A proline in a loop at the edge of a run of beta strands marked this site on the C-terminal domain of a pili assembly chaperone from Enterobacter sp. RHBSTW-00175. The binder was a 119-residue nanobody. Every complex described here was modeled, and every binding outcome is a prediction drawn from those models, not a measurement.

Target sequence: MSKLAASPSTPWDKLVWKTTGNTLVVSNPSPYVVRLSQQVKTLPSGNKGMLSKTWILPGETETIKMEKPVTDSQIKIFPASRFGIAVNDYTAAVNK

Starting nanobody: QVQLVESGGGLVQAGGSLRLSCAASGSISDVILTGWYRQAPGKQRELVATIDFDGNTAYADSVKGRFTISRDNAKNTVYLQMNSLKPEDTAVYYCRHTRFRSGKLYSYWGQGTQVTVSS

Backbone model:
Amino acid sequence: MSKLAASPSTPWDKLVWKTTGNTLVVSNPSPYVVRLSQQVKTLPSGNKGMLSKTWILPGETETIKMEKPVTDSQIKIFPASRFGIAVNDYTAAVNK
Amino acid sequence: QVQLVESGGGLVQAGGSLRLSCAASGSISDVILTGWYRQAPGKQRELVATIDFDGNTAYADSVKGRFTISRDNAKNTVYLQMNSLKPEDTAVYYCRHTRFRSGKLYSYWGQGTQVTVSS
């Protein structure tokens, strides 16, 4: 019997992406762990960055070093299920 | 150096209300995420509610519909309105601000405020 309620099927859609100067910042405001590949790409330029790890804990925020200054308004990420299995990529807005 | 002070905790009967305050010693306009956490004796600290830079809020399932987080930038204060309190809400409540400044993230915690809900 499960001890806890199951997380949402797409918890990565709760992540908040923000640019501050030339730095991309991601926050997980939700109570769920989000799992994803370390690689991210902003669109349409294709500017790449790397997360430090393959998960973001509830309430945590991280900075992401991008290869180029961030001018794009969208980011493509590569989520994984709570079991670590890759799922379809996801595109989110980048807030200023 | 920013300091955070929680207040508003106390003893309250089940079904009652409390409003917690998290007052910052300086401006919170550059805070990108604030979270309220709680920790009951013998349990892990858990996230209860968040408010981001845009004012969007999120809540743990156990408190949805009962708790409301809000922010007042003019007063450098974040609030947690707690209604319909239950004994299970008994915990020390902590606020946490995360800000981005000079290319780095800084995270600040308050000292905590005790909430005790009697049956």
């Amino acid at each position: 019997m499960s001890k806890l309620a199951a997380s949402p099927s797409t918890p990565w859609d709760k992540l908040v992406w923000k640019t501050t100067g030339n730095t991309l910042v991601v926050s997980n405001p939700s109570p769920y762990v989000v799992r994803l590949s370390q690689q991210v790409k902003t669109l349409p330029s294709g500017n790449k960055g790397m997360l430090s790890k393959t998960w973001i804990l509830p309430g945590e925020t991280e900075t992401i070093k991008m290869e180029k200054p961030v001018t794009d308004s969208q980011i493509k990420i590569f989520p994984a299920s709570r079991f670590g299995i890759a799922v379809n990529d996801y595109t989110a807005a980048v807030n200023k | 150096q920013v300091q955070l002070v929680e207040s508003g905790g106390g003893l309250v009967q089940a079904g009652g209300s409390l409003r917690l305050s998290c007052a910052a010693s300086g401006s919170i306009s550059d805070v990108i995420l604030t979270g309220w956490y709680r920790q009951a004796p013998g349990k892990q600290r858990e996230l209860v509610a968040t408010i981001d830079f845009d004012g969007n809020t999120a809540y743990a399932d156990s408190v949805k519909g009962r708790f409301t987080i809000s922010r007042d930038n003019a007063k450098n204060t974040v609030y947690l309105q707690m209604n319909s309190l239950k004994p299970e809400d008994t915990a020390v409540y902590y606020c946490r601000h995360t800000r981005f400044r000079s290319g780095k993230l800084y995270s600040y915690w308050g000292q905590g405020t005790q909430v005790t809900v009697s049956s």

Numbering runs sequentially along each chain, without an antibody scheme. Each round mutated the template, meaning the best design up to that point.

At the start, the binder's T50, L33 and L47 met the target loops at P29 and P58, and its D61 hydrogen-bonded to target Y32. Binder I32, F53 and the CDR3 loop covered the neighboring strands, where binder R96 formed a salt bridge with target E60.

Round 1 changed L to I at position 105, a CDR3 residue lying across target T61, E62 and T63. The variant was thought to be about as able to bind as the template, which stayed in place. Isoleucine gave up E62 but kept both threonines, suggesting that either aliphatic shape could cover this strand.

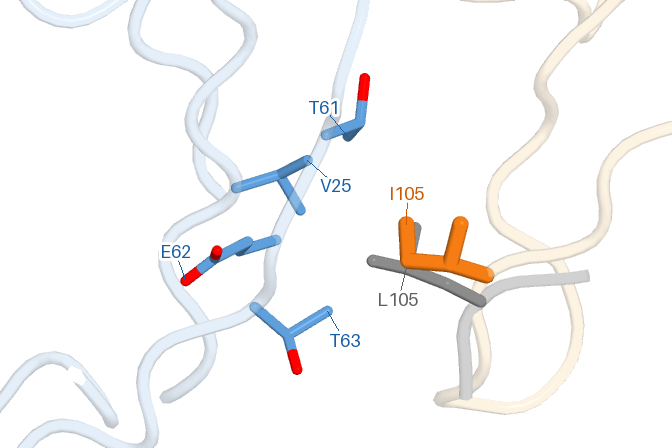
L to I at position 105 near target T61, E62 and T63, with the old side chain gray, the new one orange and target residues blue. Here and below, any dashes link polar atoms that lie close in one sampled model; a bond that most other predictions lack is treated as absent in the text.

Round 2 combined I to F at position 32, T to K at position 50 and F to P at position 53. On the target, I32 had touched K18 and T61, T50 had hydrogen-bonded to the P29 backbone, and F53 had covered V16, K18 and N95. Predicted binding strength shrank sharply. No reliable complex emerged, and the loss could not be assigned to any one mutation.

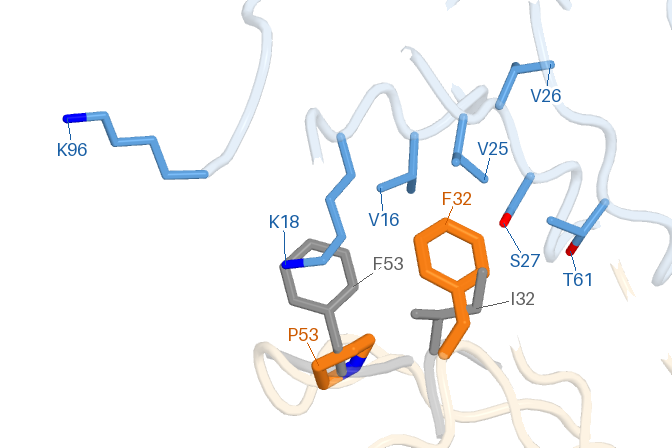
I to F at position 32 and F to P at position 53, overlaid on the template pose near target V16, K18 and T61.

Round 3 tried T to I at position 50, the CDR2 threonine that both rested against target P29 and bonded to its backbone. The binding prediction weakened relative to the template, and the model found no dependable pose. Isoleucine is branched like threonine but larger and without a hydroxyl, so it probably fitted this partly polar spot less well.

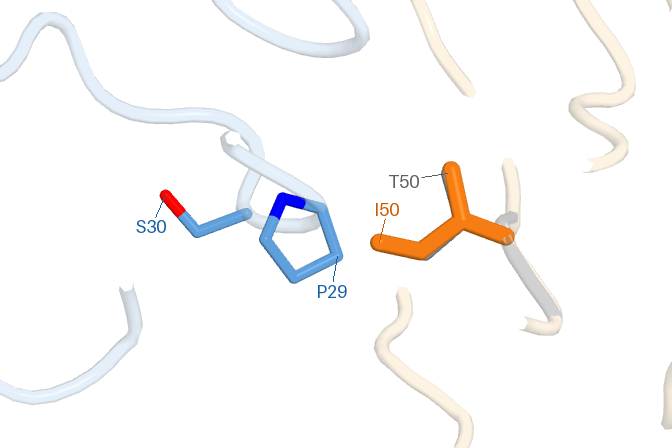
T to I at position 50, overlaid on the template pose near target P29 and S30.

Round 4 made F to L at position 100, where the CDR3 ring spanned target T20, T23, V25 and T63. The variant was predicted to bind better and became the template. Leucine settled against T20 and V25. Since the footprint narrowed, the gain may have come from a compact aliphatic group fitting these short side chains more comfortably than a rigid ring.

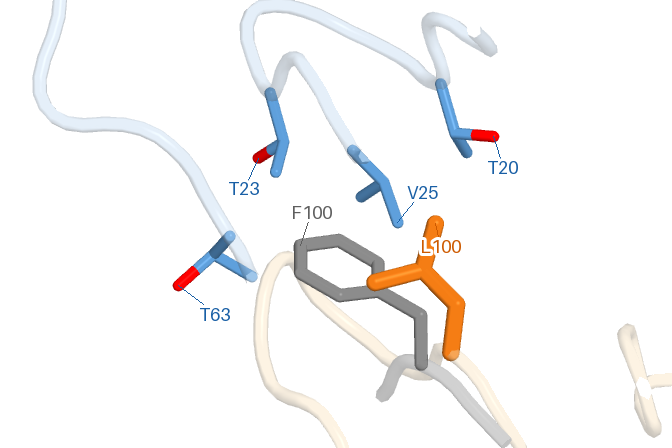
F to L at position 100 near target T20, T23, V25 and T63.

Round 5 changed R to Y at position 96. This CDR3 arginine only grazed target G59 in the template, though it had paired with E60 in the starting model. Computed binding strength fell steeply, and the pose became uncertain. The likely cost was losing a flexible positive side chain near the target's glutamate.

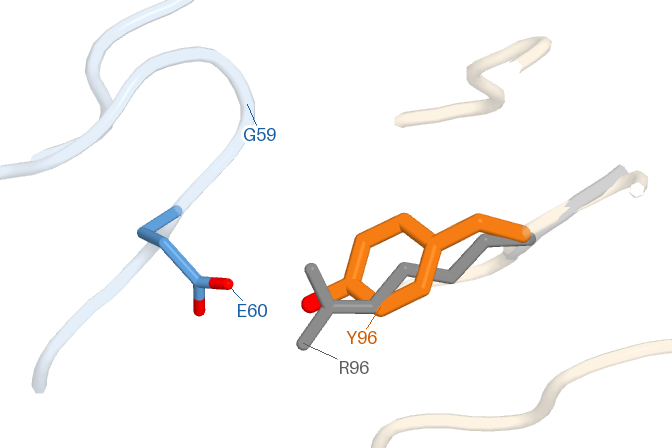
R to Y at position 96, overlaid on the template pose near target G59 and E60.

Round 6 introduced D to N at position 54, a CDR2 residue with no consistent target contact. Predicted binding improved greatly, and the mutation was carried forward. Asparagine merely brushed target N95, too little to explain the effect. Removing a negative charge from the rim of the interface may have mattered more.

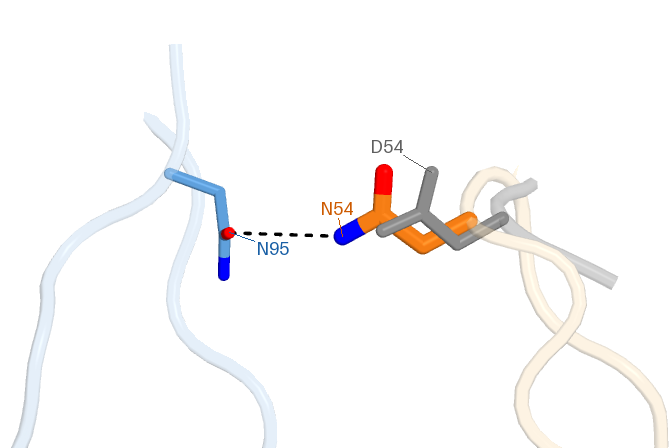
D to N at position 54 near target N95.

Round 7 combined T to G at position 50, G to L at position 103 and L to Y at position 105. T50 had held target P29, G103 had skimmed target T20, T23 and T63, and L105 had covered target T61 through T63. The variant was expected to be far less able to bind. With no trustworthy pose, the lost hydroxyl and the added CDR3 bulk both remained suspects.

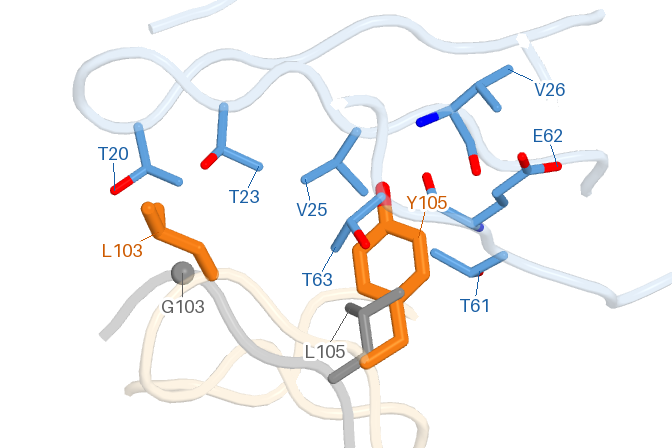
L to Y at position 105 and G to L at position 103, overlaid on the template pose near target T20, T23, T61 and T63.

Round 8 swapped K to R at position 104, in CDR3 but without lasting contact with the target. Modeled binding strength persisted, and the template was kept. Arginine made no regular contact either, as would be expected for a like-charged swap outside the interface.

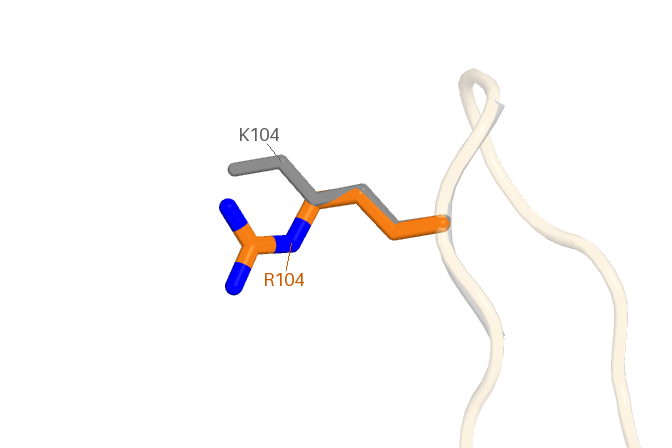
K to R at position 104, with no target residue near enough to draw.

Round 9 brought together I to G at position 32, R to K at position 96 and L to R at position 100. I32 had leaned on target K18, R96 had paired with target E60, and L100 had touched target K18, T20 and V25. The binding prediction was much weaker, and no convincing complex formed. Removing nonpolar cover and placing arginine near the target's lysine could both have hurt, but neither was tested alone.

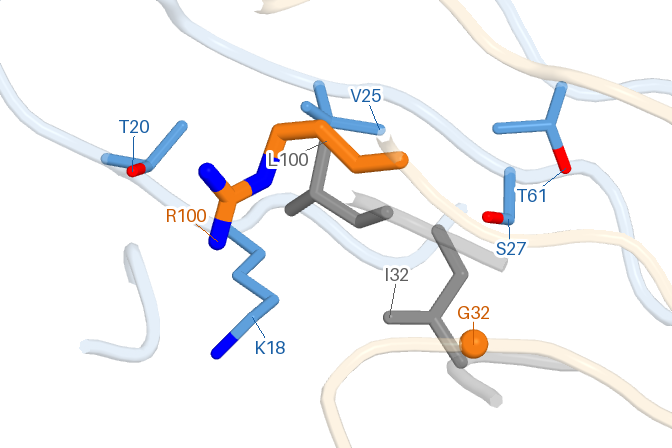
L to R at position 100 and I to G at position 32, overlaid on the template pose near target K18, T20 and V25.

Round 10 changed L to I at position 33, a CDR1 residue set against target P29 and G59. The variant was predicted to bind far less well. Isoleucine kept P29 but lost G59, and binder L100 lost target K18. In this template, branching closer to the backbone may have shifted how the nanobody sat.

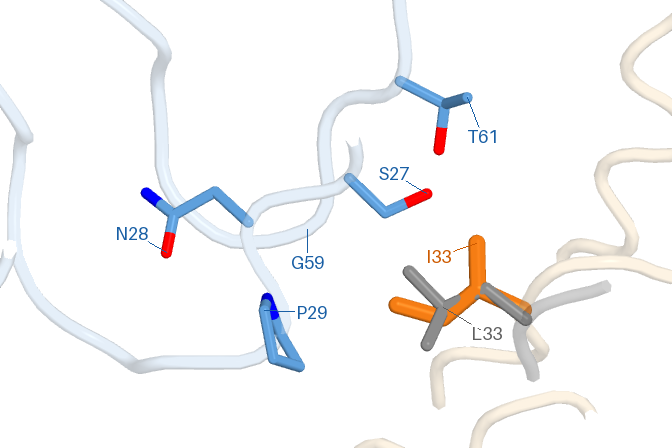
L to I at position 33 near target P29 and G59.

Round 11 combined D to S at position 52, T to V at position 98 and G to D at position 103. D52 had grazed target V16, T98 had rested on target T61, and G103 had lain lightly by target T20, T23 and T63. Predicted strength held about level, so none was adopted. Serine brushed V16 and P29, valine kept T61, and aspartate hydrogen-bonded to T20 and T23. Such exposed bonds may only have replaced bonds to water, or the mutations may have offset one another.

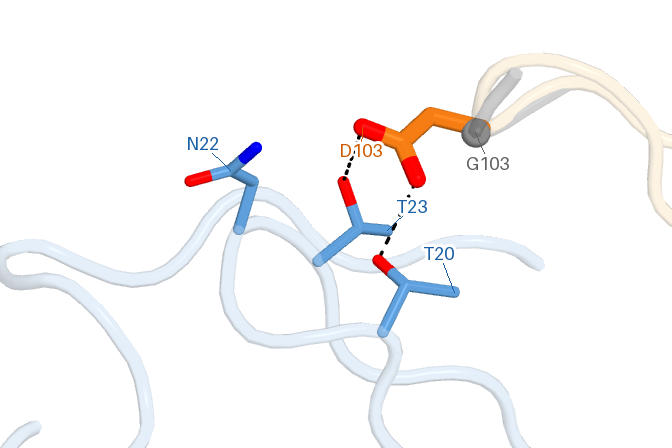
G to D at position 103 near target T20, N22 and T23.

Round 12 tried N to T at position 56, a CDR2 residue that did not regularly reach the target. The binding prediction was essentially unchanged, and the template stood. Threonine also stayed clear, which probably made the exchange harmless.

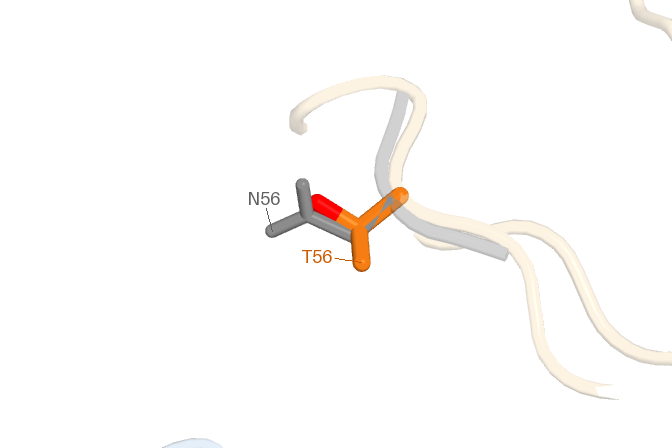
N to T at position 56, with no target residue near enough to draw.

Round 13 made three CDR2 mutations: T to L at position 50, F to H at position 53 and Y to I at position 59. T50 had bonded to target P29, F53 had covered target V16, K18 and N95, and Y59 had just reached target P31. The variant was thought to be much less able to bind, and it had no settled pose. Replacing T50 was a plausible cause, given round 3, though a more polar ring over V16 could have contributed.

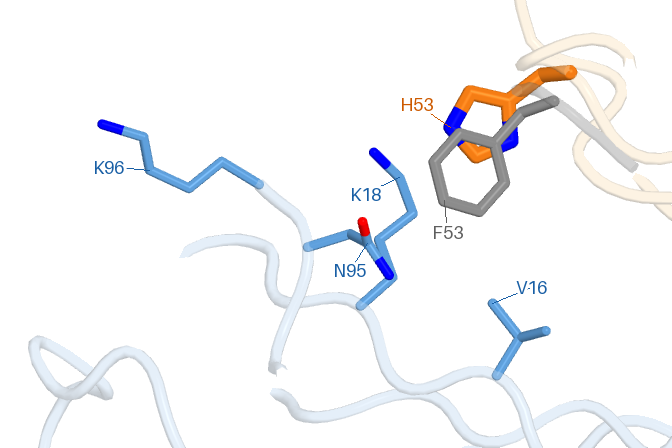
F to H at position 53, overlaid on the template pose near target V16, K18 and N95.

Round 14 combined L to I at position 33, D to V at position 52 and A to G at position 58. L33 had contacted target P29 and G59, while D52 only skimmed target V16 and A58 only skimmed target P29 and S30. Predicted binding strength grew, and all three entered the template.

This time I33 kept both partners, V52 nestled against V16 and P29, and G58 still grazed P29. Binder N56 gained target V16, while binder T98 and L100 loosened from target T61 and K18, respectively. Replacing a charge with valine between nonpolar residues was a plausible benefit, but it was not isolated. Set beside round 10, the result suggested that isoleucine at position 33 depended on the accompanying mutations.

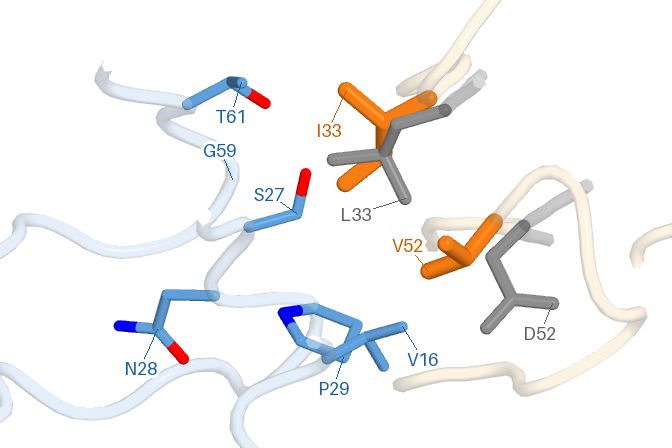
L to I at position 33 and D to V at position 52 near target V16, P29 and G59.

Round 15 changed T to R at position 50, which still held target P29 by packing and a hydrogen bond. The binding prediction dropped far below the template's. Arginine preserved both interactions, and binder N54 gained target V16. However, binder I33 lost target P29, binder L47 lost target P58, and binder D61 lost its bond to target Y32. The long side chain probably pried these neighbors away, so a hydrogen bond alone was not enough.

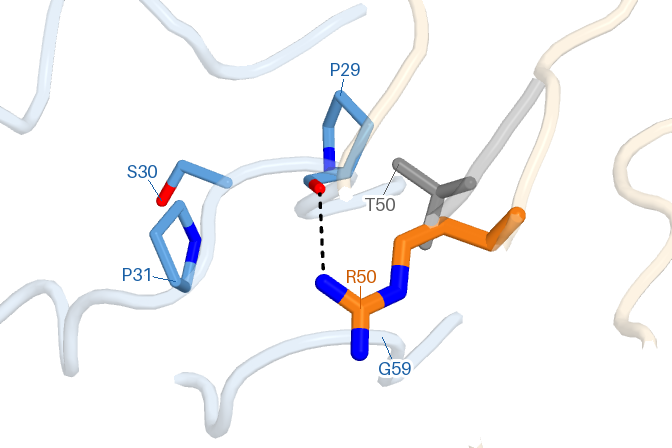
T to R at position 50 near target P29, S30 and P31.

Round 16 made I to V at position 33, where isoleucine touched target P29 and G59. The variant was expected to be less able to bind. Valine only brushed target S27 and T61, and the salt bridge from binder R96 to target E60 disappeared. One carbon fewer apparently left it too short to fill the space.

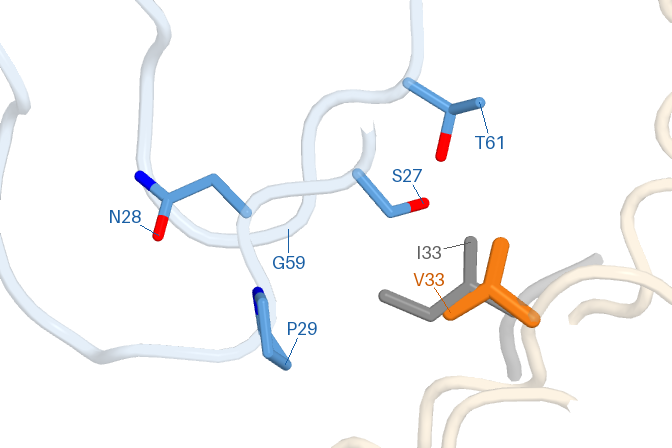
I to V at position 33 near target S27, P29, G59 and T61.

Round 17 tried L to I at position 100, then resting on target T20 and V25. Computed binding strength stayed about the same, and leucine was retained. Isoleucine traded V25 for T23, and binder I32 lost target K18. This patch seemed to accept either medium-sized aliphatic residue.

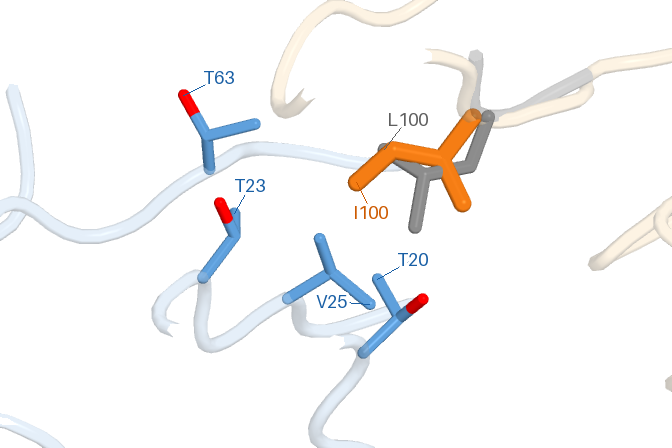
L to I at position 100 near target T20, T23 and V25.

Round 18 combined I to Y at position 32, I to H at position 33 and T to M at position 57. I32 had met target K18, I33 had met target P29 and G59, and T57 had grazed P29. Predicted binding weakened severely, with no credible pose. Adjacent rings may have crowded CDR1 against the target, although the methionine could not be ruled out.

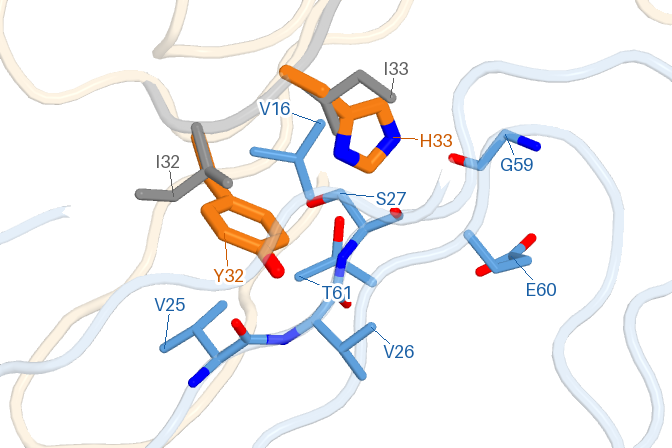
I to Y at position 32 and I to H at position 33, overlaid on the template pose near target V16, S27, G59 and T61.

Round 19 joined T to I at position 50, N to M at position 54 and T to Y at position 98. T50 had bonded to target P29, N54 had lightly touched target V16 and N95, and T98 had brushed target T61. The variant was predicted to bind far less well and could not be placed reliably. Isoleucine at position 50 had already been unfavorable alone in an earlier template; the other mutations' share remained unknown.

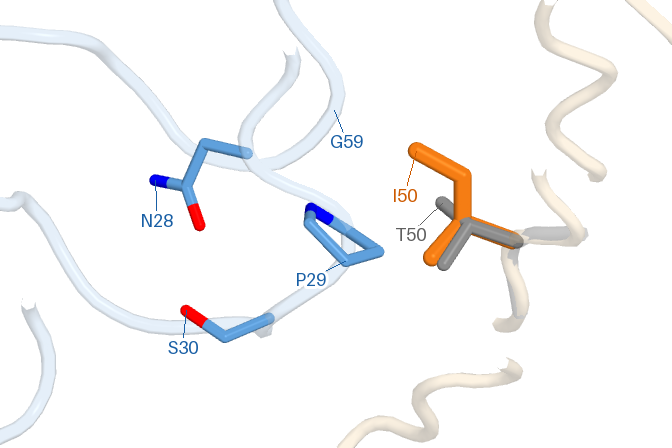
T to I at position 50, overlaid on the template pose near target N28, P29 and S30.

The best design overall came from round 14, carrying I33, V52, N54, G58 and L100. Its interface was modeled with confidence, and it was predicted to bind far better than the starting nanobody.

Final nanobody: QVQLVESGGGLVQAGGSLRLSCAASGSISDVIITGWYRQAPGKQRELVATIVFNGNTGYADSVKGRFTISRDNAKNTVYLQMNSLKPEDTAVYYCRHTRLRSGKLYSYWGQGTQVTVSS

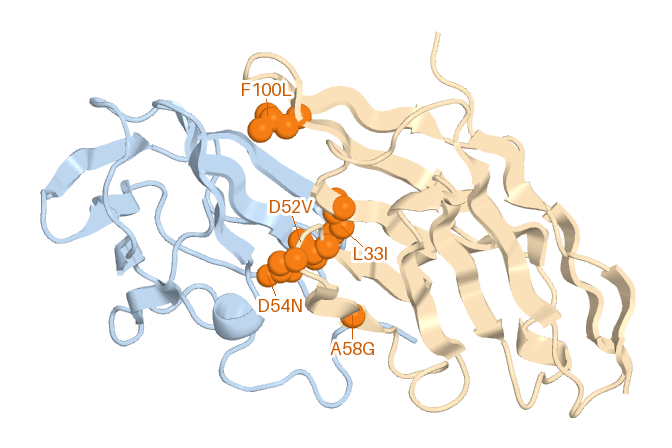
The final complex, with the target pale blue, the binder pale orange and side chains that differ from the start as orange spheres.

The predictions favored a close, mostly nonpolar fit around target P29 and V16. At binder position 50 they favored small, hydroxyl-bearing threonine; every variant replacing it fared worse. Position 33 suited leucine, or isoleucine when accompanied by V52 and G58, while valine appeared too short. Binder V52 and F53 covered target V16, with neutral asparagine preferred to aspartate at position 54.

Along the strands, the models favored medium aliphatic side chains at binder positions 100 and 105, and arginine over tyrosine at position 96, near target E60. Binder I32 against target K18, and the framework contacts from L47 to target P58 and D61 to target Y32, completed the interface, though none was mutated alone. Binder positions 56 and 104 tolerated conservative swaps. The predictions argued against bulk at position 50, against loosening the fit around the target's proline, and against assuming that extra hydrogen bonds would strengthen binding.